# Substitutions in a minibinder against an SCP domain-containing protein

The target was an SCP domain-containing protein from Euthyneura, possibly a single domain of the full protein.

Target sequence: MGCFKSKPAKSAKGETSIKDFRNQTLKAHNERRKKHGVPALKLSSDLNNYAQQWADNLAKTGNIKHSDCTLKGAKIGENIASKWSSDGAVYTGEEVTEQWYREISKHNYSAESSTGSGHFTQVVWKESKQLGVGRAKDSTGKLIVVASYRPPGNVIGTFTKNVFPPK

Starting minibinder, 69 residues: DRYKFLKEKQYKLKGRTYIVDVFFDKKTGKYIIDLYNKDDDQLGVAIVDKKKNVDRMAKELVEFWAKHQ

Backbone model:
């Protein structure tokens, strides 16, 4: 008989390491990408570093905005989310991915547009192959997450060949 | 499928525009309030149990974010 252990208290109560958070975010993306029939992403160390540097910058400035989305002379995709909670809630990779993904209910699969659904379309963008993830906390306690994607999603004129309904 | 988009509402505070999207989550039976700036950056989220509380919570979320910018 195998040893059954109760849920680890630390993982249920504490903030996970950045390594675990990156893996959670990757897993959450790939579960949703599978539902949409597109290939899995892989983590990339240079994208992780890029996303982390931008998350740290946003935490310093307190102003949520996109980076110039350029790494080594090439464009990348970017999703940004932030969360504040009076009870000190923890941001999991599942939660942040879901926050981007639920825009699916606003998406028009017949349009060459992502107005109001651009975070969702990047999550499920077929041609994106790599993911990087950064996480920071600003001085007010806001949690900030940056995801970087390569190749970039949300390329005008290519939405209908990159974004499909769930199977 | 899981989420029903209900409405979008715009708020202007301190010279900034905030956009609130409201969803109903069919899995949990709760309402989700997503806050964006005008550049479509996601700023925050709130969840409420009852539809009648959505507008009050959305206003509170916007006011919190405007104060802490």
């Amino acid at each position: 008989m195998g040893c059954f252990k109760s849920k680890p208290a630390k993982s249920a109560k504490g903030e996970t390491s950045i390594k675990d958070f990156r893996n959670q975010t990757l897993k959450a993306h790939n579960e949703r990408r599978k539902k949409h029939g597109v290939p899995a992403l892989k983590l990339s160390s240079d994208l992780n570093n890029y996303a982390q540097q931008w998350a740290d910058n946003l935490a310093k400035t307190g102003n949520i905005k996109h980076s110039d989305c350029t790494l080594k002379g090439a464009k990348i995709g970017e999703n940004i989310a932030s969360k504040w909670s009076s009870d000190g809630a923890v941001y999991t990779g599942e939660e942040v991915t879901e926050q981007w993904y639920r825009e699916i209910s606003k998406h028009n699969y017949s349009a060459e547009s992502s107005t109001g659904s651009g975070h969702f379309t990047q999550v499920v963008w077929k041609e994106s192959k790599q993911l990087g993830v950064g996480r920071a906390k600003d001085s007010t306690g806001k949690l900030i997450v940056v995801a970087s994607y390569r190749p970039p999603g949300n390329v005008i004129g290519t939405f209908t060949k990159n974004v499909f309904p769930p199977k | 499928d899981r989420y029903k988009f209900l409405k979008e509402k715009q708020y202007k505070l301190k010279g900034r525009t905030y956009i609130v999207d409201v969803f109903f989550d069919k899995k949990t039976g709760k309402y989700i309030i997503d806050l964006y700036n005008k550049d479509d950056d996601q700023l925050g989220v709130a969840i409420v149990d009852k539809k009648k509380n959505v507008d009050r919570m959305a206003k509170e979320l916007v006011e919190f974010w405007a104060k802490h910018q």

The site on the target combined helical residues (Glu98 to Trp100, Arg102, Glu103, Ser105, Lys106 and His119), strand residues (Ile80 to Trp84 and Lys142) and loop residues including Ile64 to His66. All structures and outcomes here were computed from models of the interface, not measured. Each step applied one or more substitutions to the working design, the best one up to that point.

## The binder's third and fourth strands

Step 1 made D41I in the binder's fourth strand, and predicted affinity was far higher. The starting design had no reliable placement on the target, whereas Ile41 now nestled against target Ile64, Lys65, His66 and Ile80. A branched hydrocarbon probably suited the target's isoleucines better than a carboxylate, which is costly to bury. This became the working design.

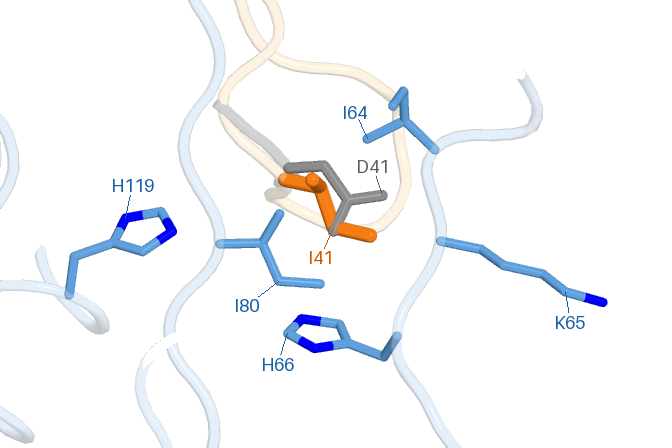
D41I beside target Ile64, Lys65, His66 and Ile80, with the old side chain gray, the new one orange and target residues blue. Throughout, dashed lines are the polar contacts of just the one model drawn; the text follows the consensus of the predictions, so the two can differ.

Step 2 tried D40K next door, which underperformed in silico and was dropped. Binder Asp40 had sat near the similarly charged target Glu103. Lysine removed that pairing and kept the backbone hydrogen bond to target His119, so the contacts did not explain the loss.

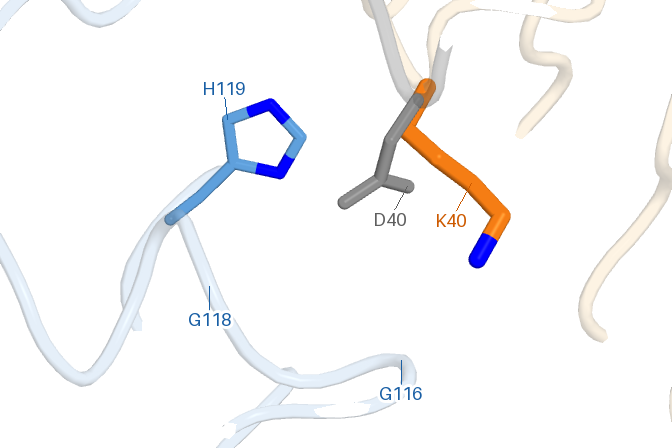
D40K near target Gly116, Gly118 and His119.

Step 3 combined I32V/Y36K/Q42F across the third and fourth strands, and outperformed the working design in silico by a wide margin. Val32 leaned on target Arg102 as isoleucine had. Tyr36 had hydrogen-bonded to target Glu103 and touched His119, while Lys36 formed a salt bridge with Glu103, although it lay near target Lys106.

Gln42 had touched target Ala81 and Gln99, hydrogen-bonding to the latter. Phe42 gave up that bond but extended the packing to target Trp100, Glu103 and His119, and its backbone bonded to that of target Ser82. Elsewhere, binder Asp39 and Asp40 gained contacts while Phe23, Leu43 and Val45 lost some. Aromatic packing and charge pairing were both plausible contributors, but no substitution was isolated. All three were carried forward.

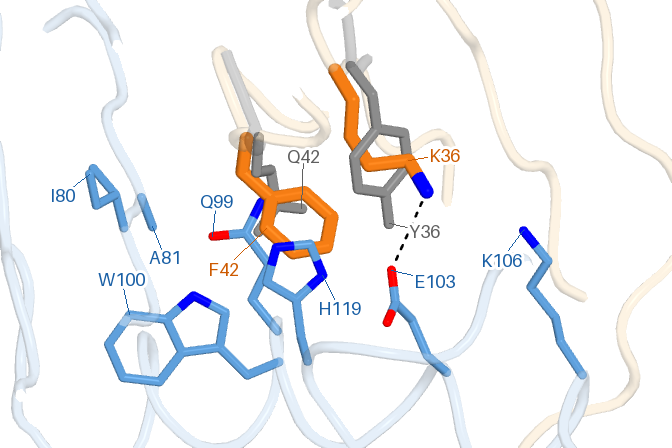
Q42F and Y36K among target Ala81, Gln99, Trp100, Glu103, Lys106 and His119.

## Around target Arg102 and Lys106, and a binder loop

Step 4, F23Y in the second strand, left predicted affinity about the same and was not adopted. Either ring rested on target Arg102 and Lys106, and the added hydroxyl found no steady partner on the target.

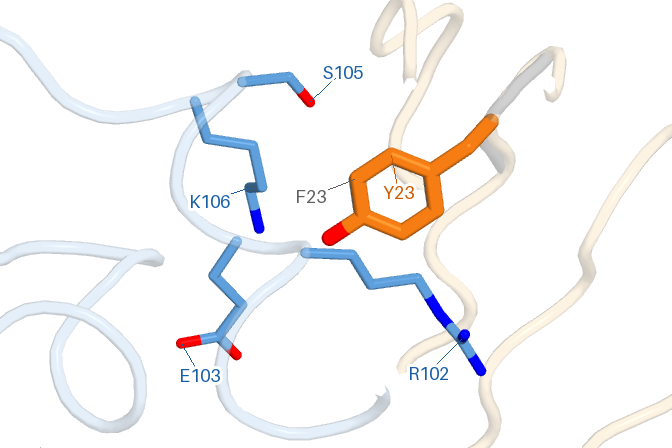
F23Y beside target Arg102, Glu103, Ser105 and Lys106.

Step 5 placed K27R in a binder loop and roughly matched the working design in silico. Neither lysine nor arginine made lasting contact with the target, and Lys27 stayed.

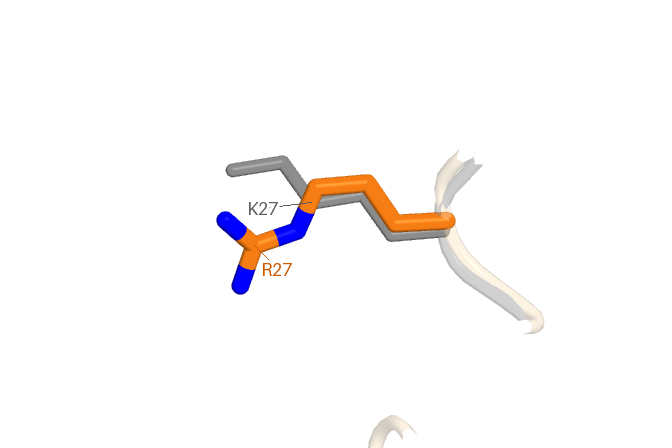
K27R, with no target residue near enough to be drawn.

In step 6, D21E in the second strand lowered predicted affinity and was rejected. Both acids formed a salt bridge with target Lys106 while lying near the negative target Glu103. Binder Phe23 gained contact with Glu103, but binder His68 lost its packing against target Trp84. The longer side chain may have nudged the fit elsewhere.

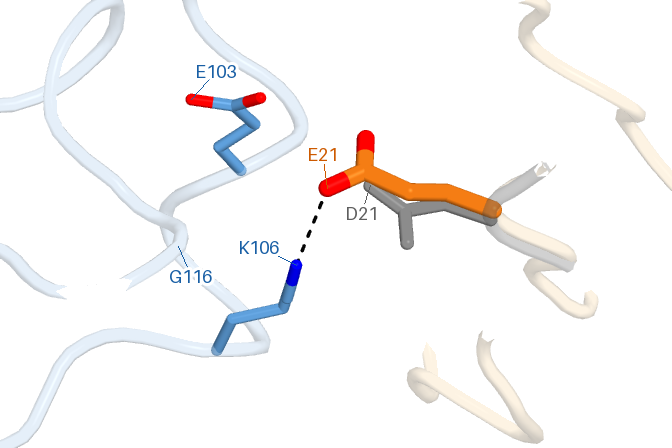
D21E with target Glu103, Lys106 and Gly116.

Step 7 introduced V32R in the third strand, and predicted affinity was far lower. Arginine still touched target Arg102, but brought a positive charge where valine had been neutral. Binder Arg2 also lost its salt bridge, and Tyr3 its hydrogen bond, to target Glu98. Repulsion and added bulk probably disturbed this edge, and Val32 was retained.

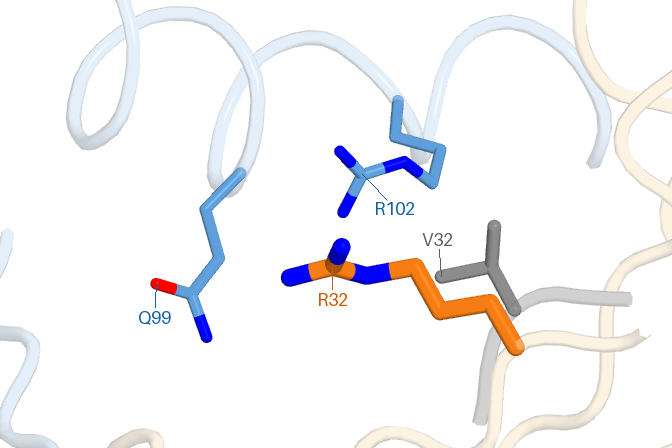
V32R next to target Gln99 and Arg102.

Step 8 paired F23Y/K27R, with no appreciable change in silico. As in the separate steps, Tyr23 kept the contacts with target Arg102 and Lys106, and Arg27 had no steady partner. The pair was set aside.

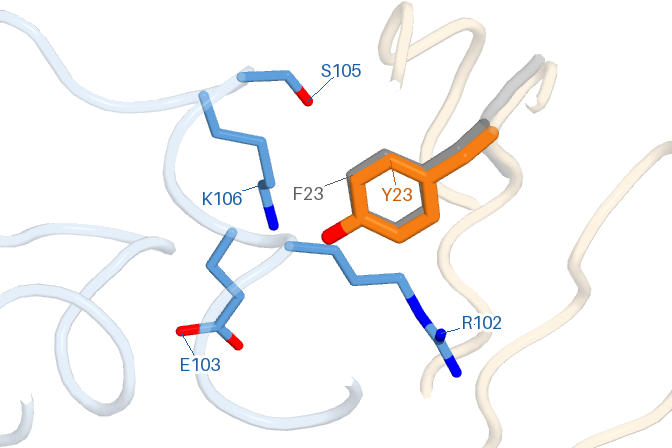
F23Y, from the paired substitutions, with target Arg102, Glu103, Ser105 and Lys106.

## The binder helix at target Trp84

Step 9 made K27R/F64V, in the loop and the helix, and predicted affinity was higher. Val64 lay against target Trp84 as phenylalanine had, and Arg27 still did not engage the target. Since K27R alone had been neutral on the same background, F64V was the likely source of the gain. A smaller side chain may have fitted more easily beside the indole, though the contacts showed no difference. Both substitutions entered the working design.

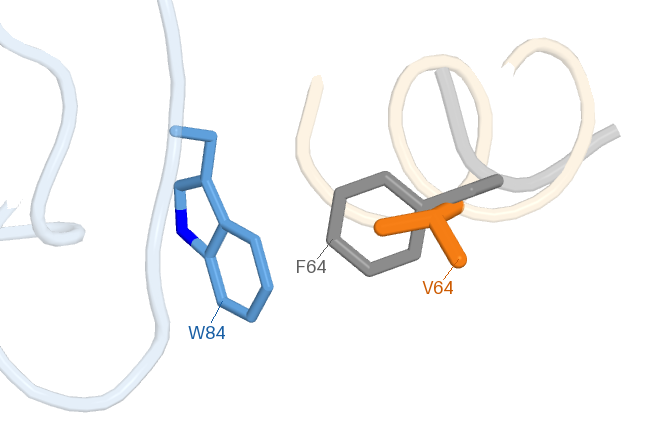
F64V against target Trp84.

## The binder sheet along target Gln99 to Lys106

Step 10, D34W in the third strand, underperformed heavily in silico and was discarded. Asp34 had made a hydrogen bond to target Gln99 and a salt bridge with target Arg102. With tryptophan, the binder could no longer be placed with confidence. A large neutral ring could not supply the charge pairing and may also have crowded the target helix.

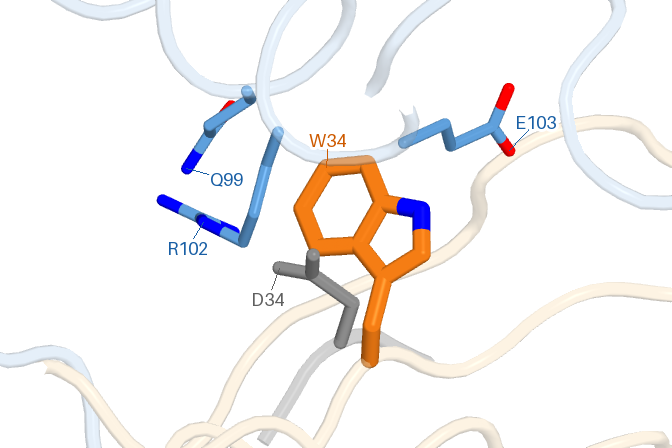
D34W facing target Gln99, Arg102 and Glu103.

With F5L in the first strand, step 11 gave much lower predicted affinity, so Phe5 stayed. Phenylalanine had covered target Ser105 and Lys106, with a backbone hydrogen bond to Ser105. Leucine kept only the Lys106 contact, suggesting that the ring's reach and flat shape mattered beyond simple hydrophobicity.

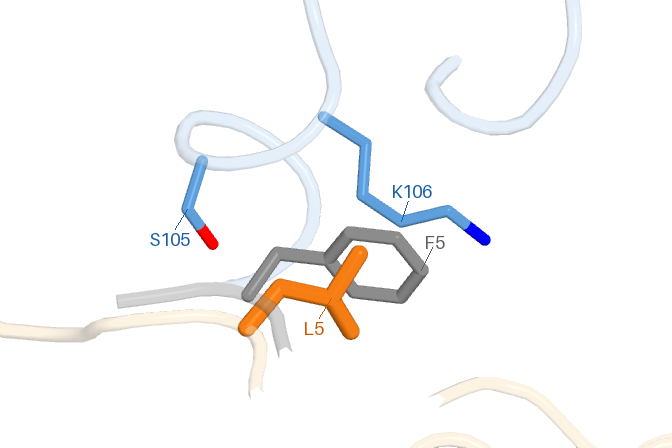
F5L beside target Ser105 and Lys106.

Step 12 tried F5L/V32I and fell far below the working design in silico. Leu5 again lost target Ser105, while Ile32 touched target Arg102 just as valine did. F5L had caused a large drop by itself, and restoring isoleucine did not rescue it. Neither was kept.

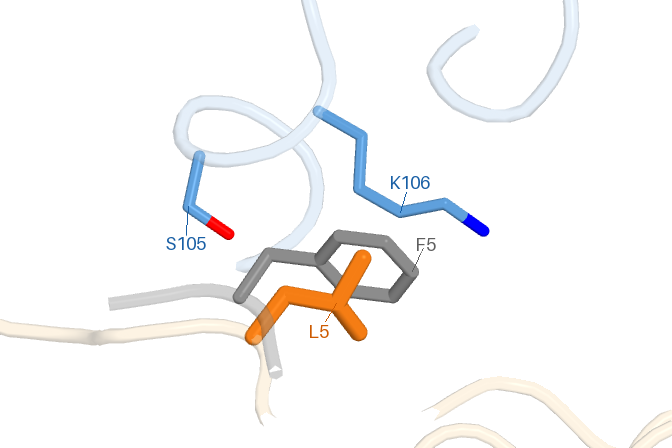
F5L, from the double substitution, near target Ser105 and Lys106.

## The central strands and the helix together

Step 13 joined F42H/H68Q, in the fourth strand and the helix, and predicted affinity dropped sharply. His42 preserved the backbone bonding to target Ser82 and hydrogen-bonded to target Glu103, but lost phenylalanine's packing against Trp100 and Glu103. Gln68 only grazed target Trp84 and lacked histidine's backbone hydrogen bond to target Lys142. Binder Asp34 lost its bond to target Gln99, although binder Phe23 and Leu43 gained contacts. Poorer packing at either position could have been responsible, and the pair was rejected.

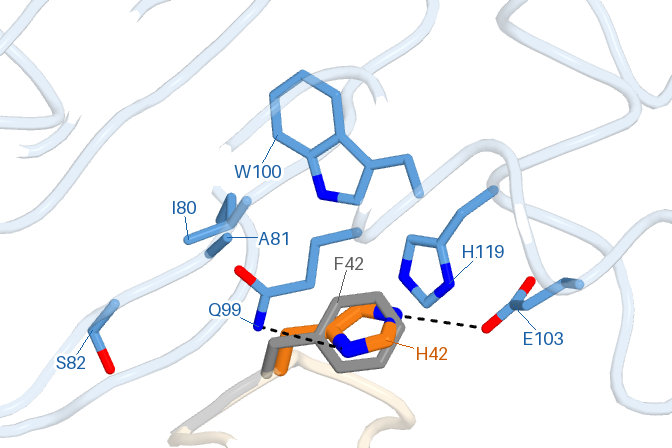
F42H among target Ala81, Ser82, Gln99, Trp100, Glu103 and His119.

Step 14 made D34Y/K36N/V64M, in the third strand and the helix, and greatly underperformed in silico. The working design had salt bridges from Asp34 to target Arg102 and from Lys36 to target Glu103, with Val64 on target Trp84. The variant had no dependable binding geometry and was dropped. An aromatic residue at position 34 echoed D34W, but the three effects could not be separated.

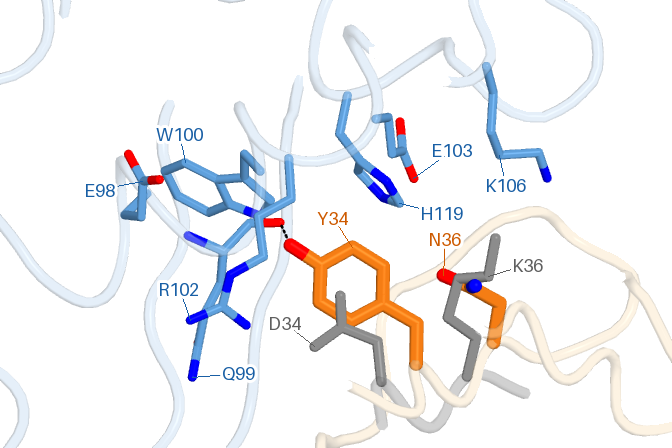
D34Y and K36N near target Gln99, Arg102, Glu103 and Lys106.

## The target's Ile64 loop and neighbouring strands

In step 15, I41F in the fourth strand made predicted affinity far lower, and Ile41 was retained. Phenylalanine touched the same target residues, Ile64, Lys65, His66 and Ile80. However, binder Asn37 lost its hydrogen bond to the target Ile64 backbone, and binder Asp40 its packing against target His119. Together with step 1, this suggested a patch suited to a nonpolar side chain of isoleucine's size and shape.

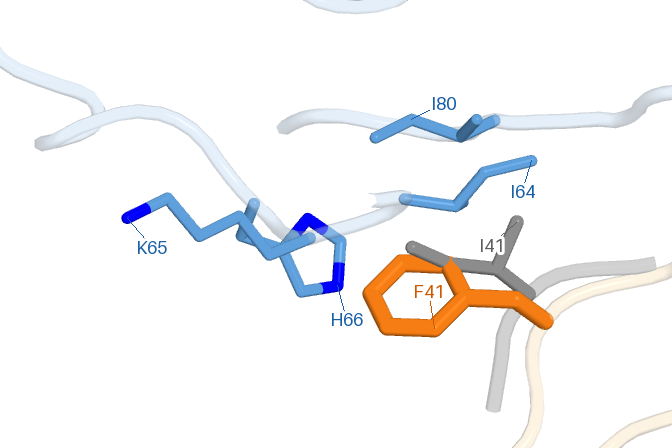
I41F with target Ile64, Lys65, His66 and Ile80.

Step 16, H68N in the helix, underperformed in silico and was not kept. Asparagine still touched target Trp84, but the backbone hydrogen bond to target Lys142 disappeared, as it had with glutamine. The histidine ring may have held the end of the helix in position for that bond.

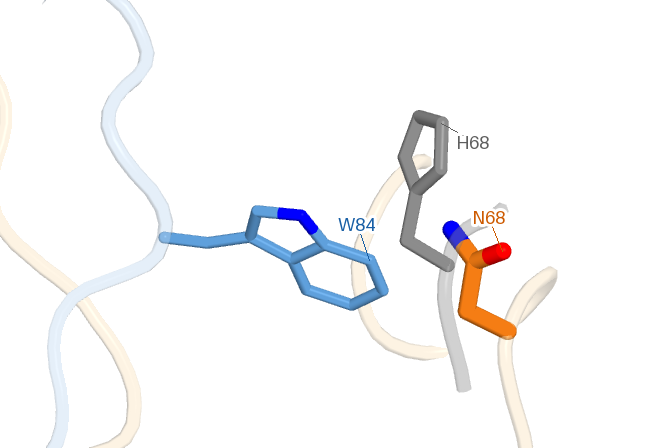
H68N beside target Trp84.

Step 17 applied N37R/D39E to the third strand and the following loop, giving much lower predicted affinity. Arg37 kept the bond to the target Ile64 backbone, but Glu39 lost aspartate's backbone hydrogen bond to target His66, and the binder shifted. Binder Lys36 and Leu43 gained hydrogen bonds, while Asp34 lost its bond to target Gln99, and Phe42 lost target Trp100 and part of its bonding to Ser82. Either longer side chain might have driven the shift, and neither was adopted.

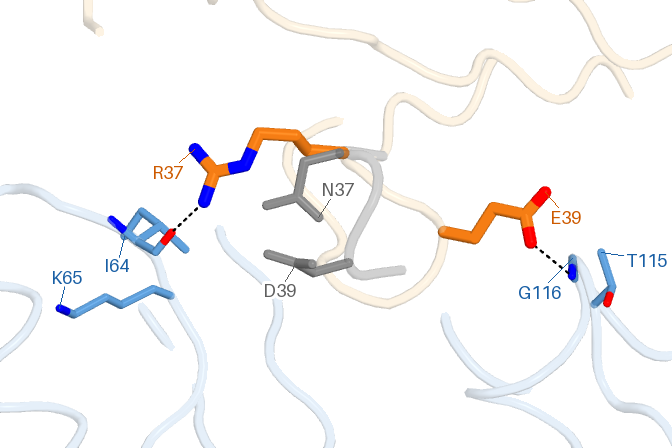
N37R and D39E near target Ile64, Lys65, Thr115 and Gly116, with the old binder laid onto the new pose.

## The interface as a whole

The best design came from step 9 and carried K27R/I32V/Y36K/D41I/Q42F/F64V. It far outperformed the start in silico, and its interface was predicted with confidence.

Final sequence: DRYKFLKEKQYKLKGRTYIVDVFFDKRTGKYVIDLKNKDDIFLGVAIVDKKKNVDRMAKELVEVWAKHQ

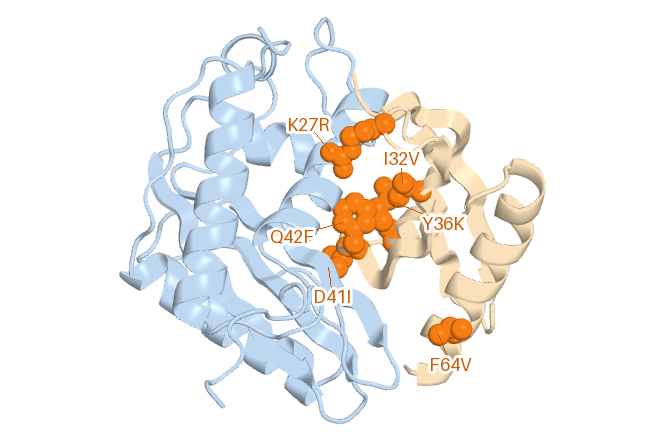
The final complex, with the target pale blue, the binder pale orange and side chains that differ from the start as orange spheres.

The predictions favored a binder whose fourth strand paired with target Ser82 through the backbones of Phe42 and Gly44. On that strand they preferred a branched aliphatic residue at position 41, against target Ile64 and Ile80. Phenylalanine at position 42, reaching target Trp100, and lysine at position 36, opposite target Glu103, also belonged to the better designs, though both were changed only in combinations.

Along the target helix, the models favored aspartate at binder position 34 for target Gln99 and Arg102, a small nonpolar residue at 32, phenylalanine at 5 and the shorter acid at 21. Beside target Trp84, they preferred histidine at binder position 68 and probably valine at 64. Binder positions 23 and 27 tolerated conservative substitutions.

The changes to avoid, by these predictions, were aromatic bulk at binder positions 34 or 41, an acid at 41, positive charge at 32 or 40, and lengthening 37 and 39 together.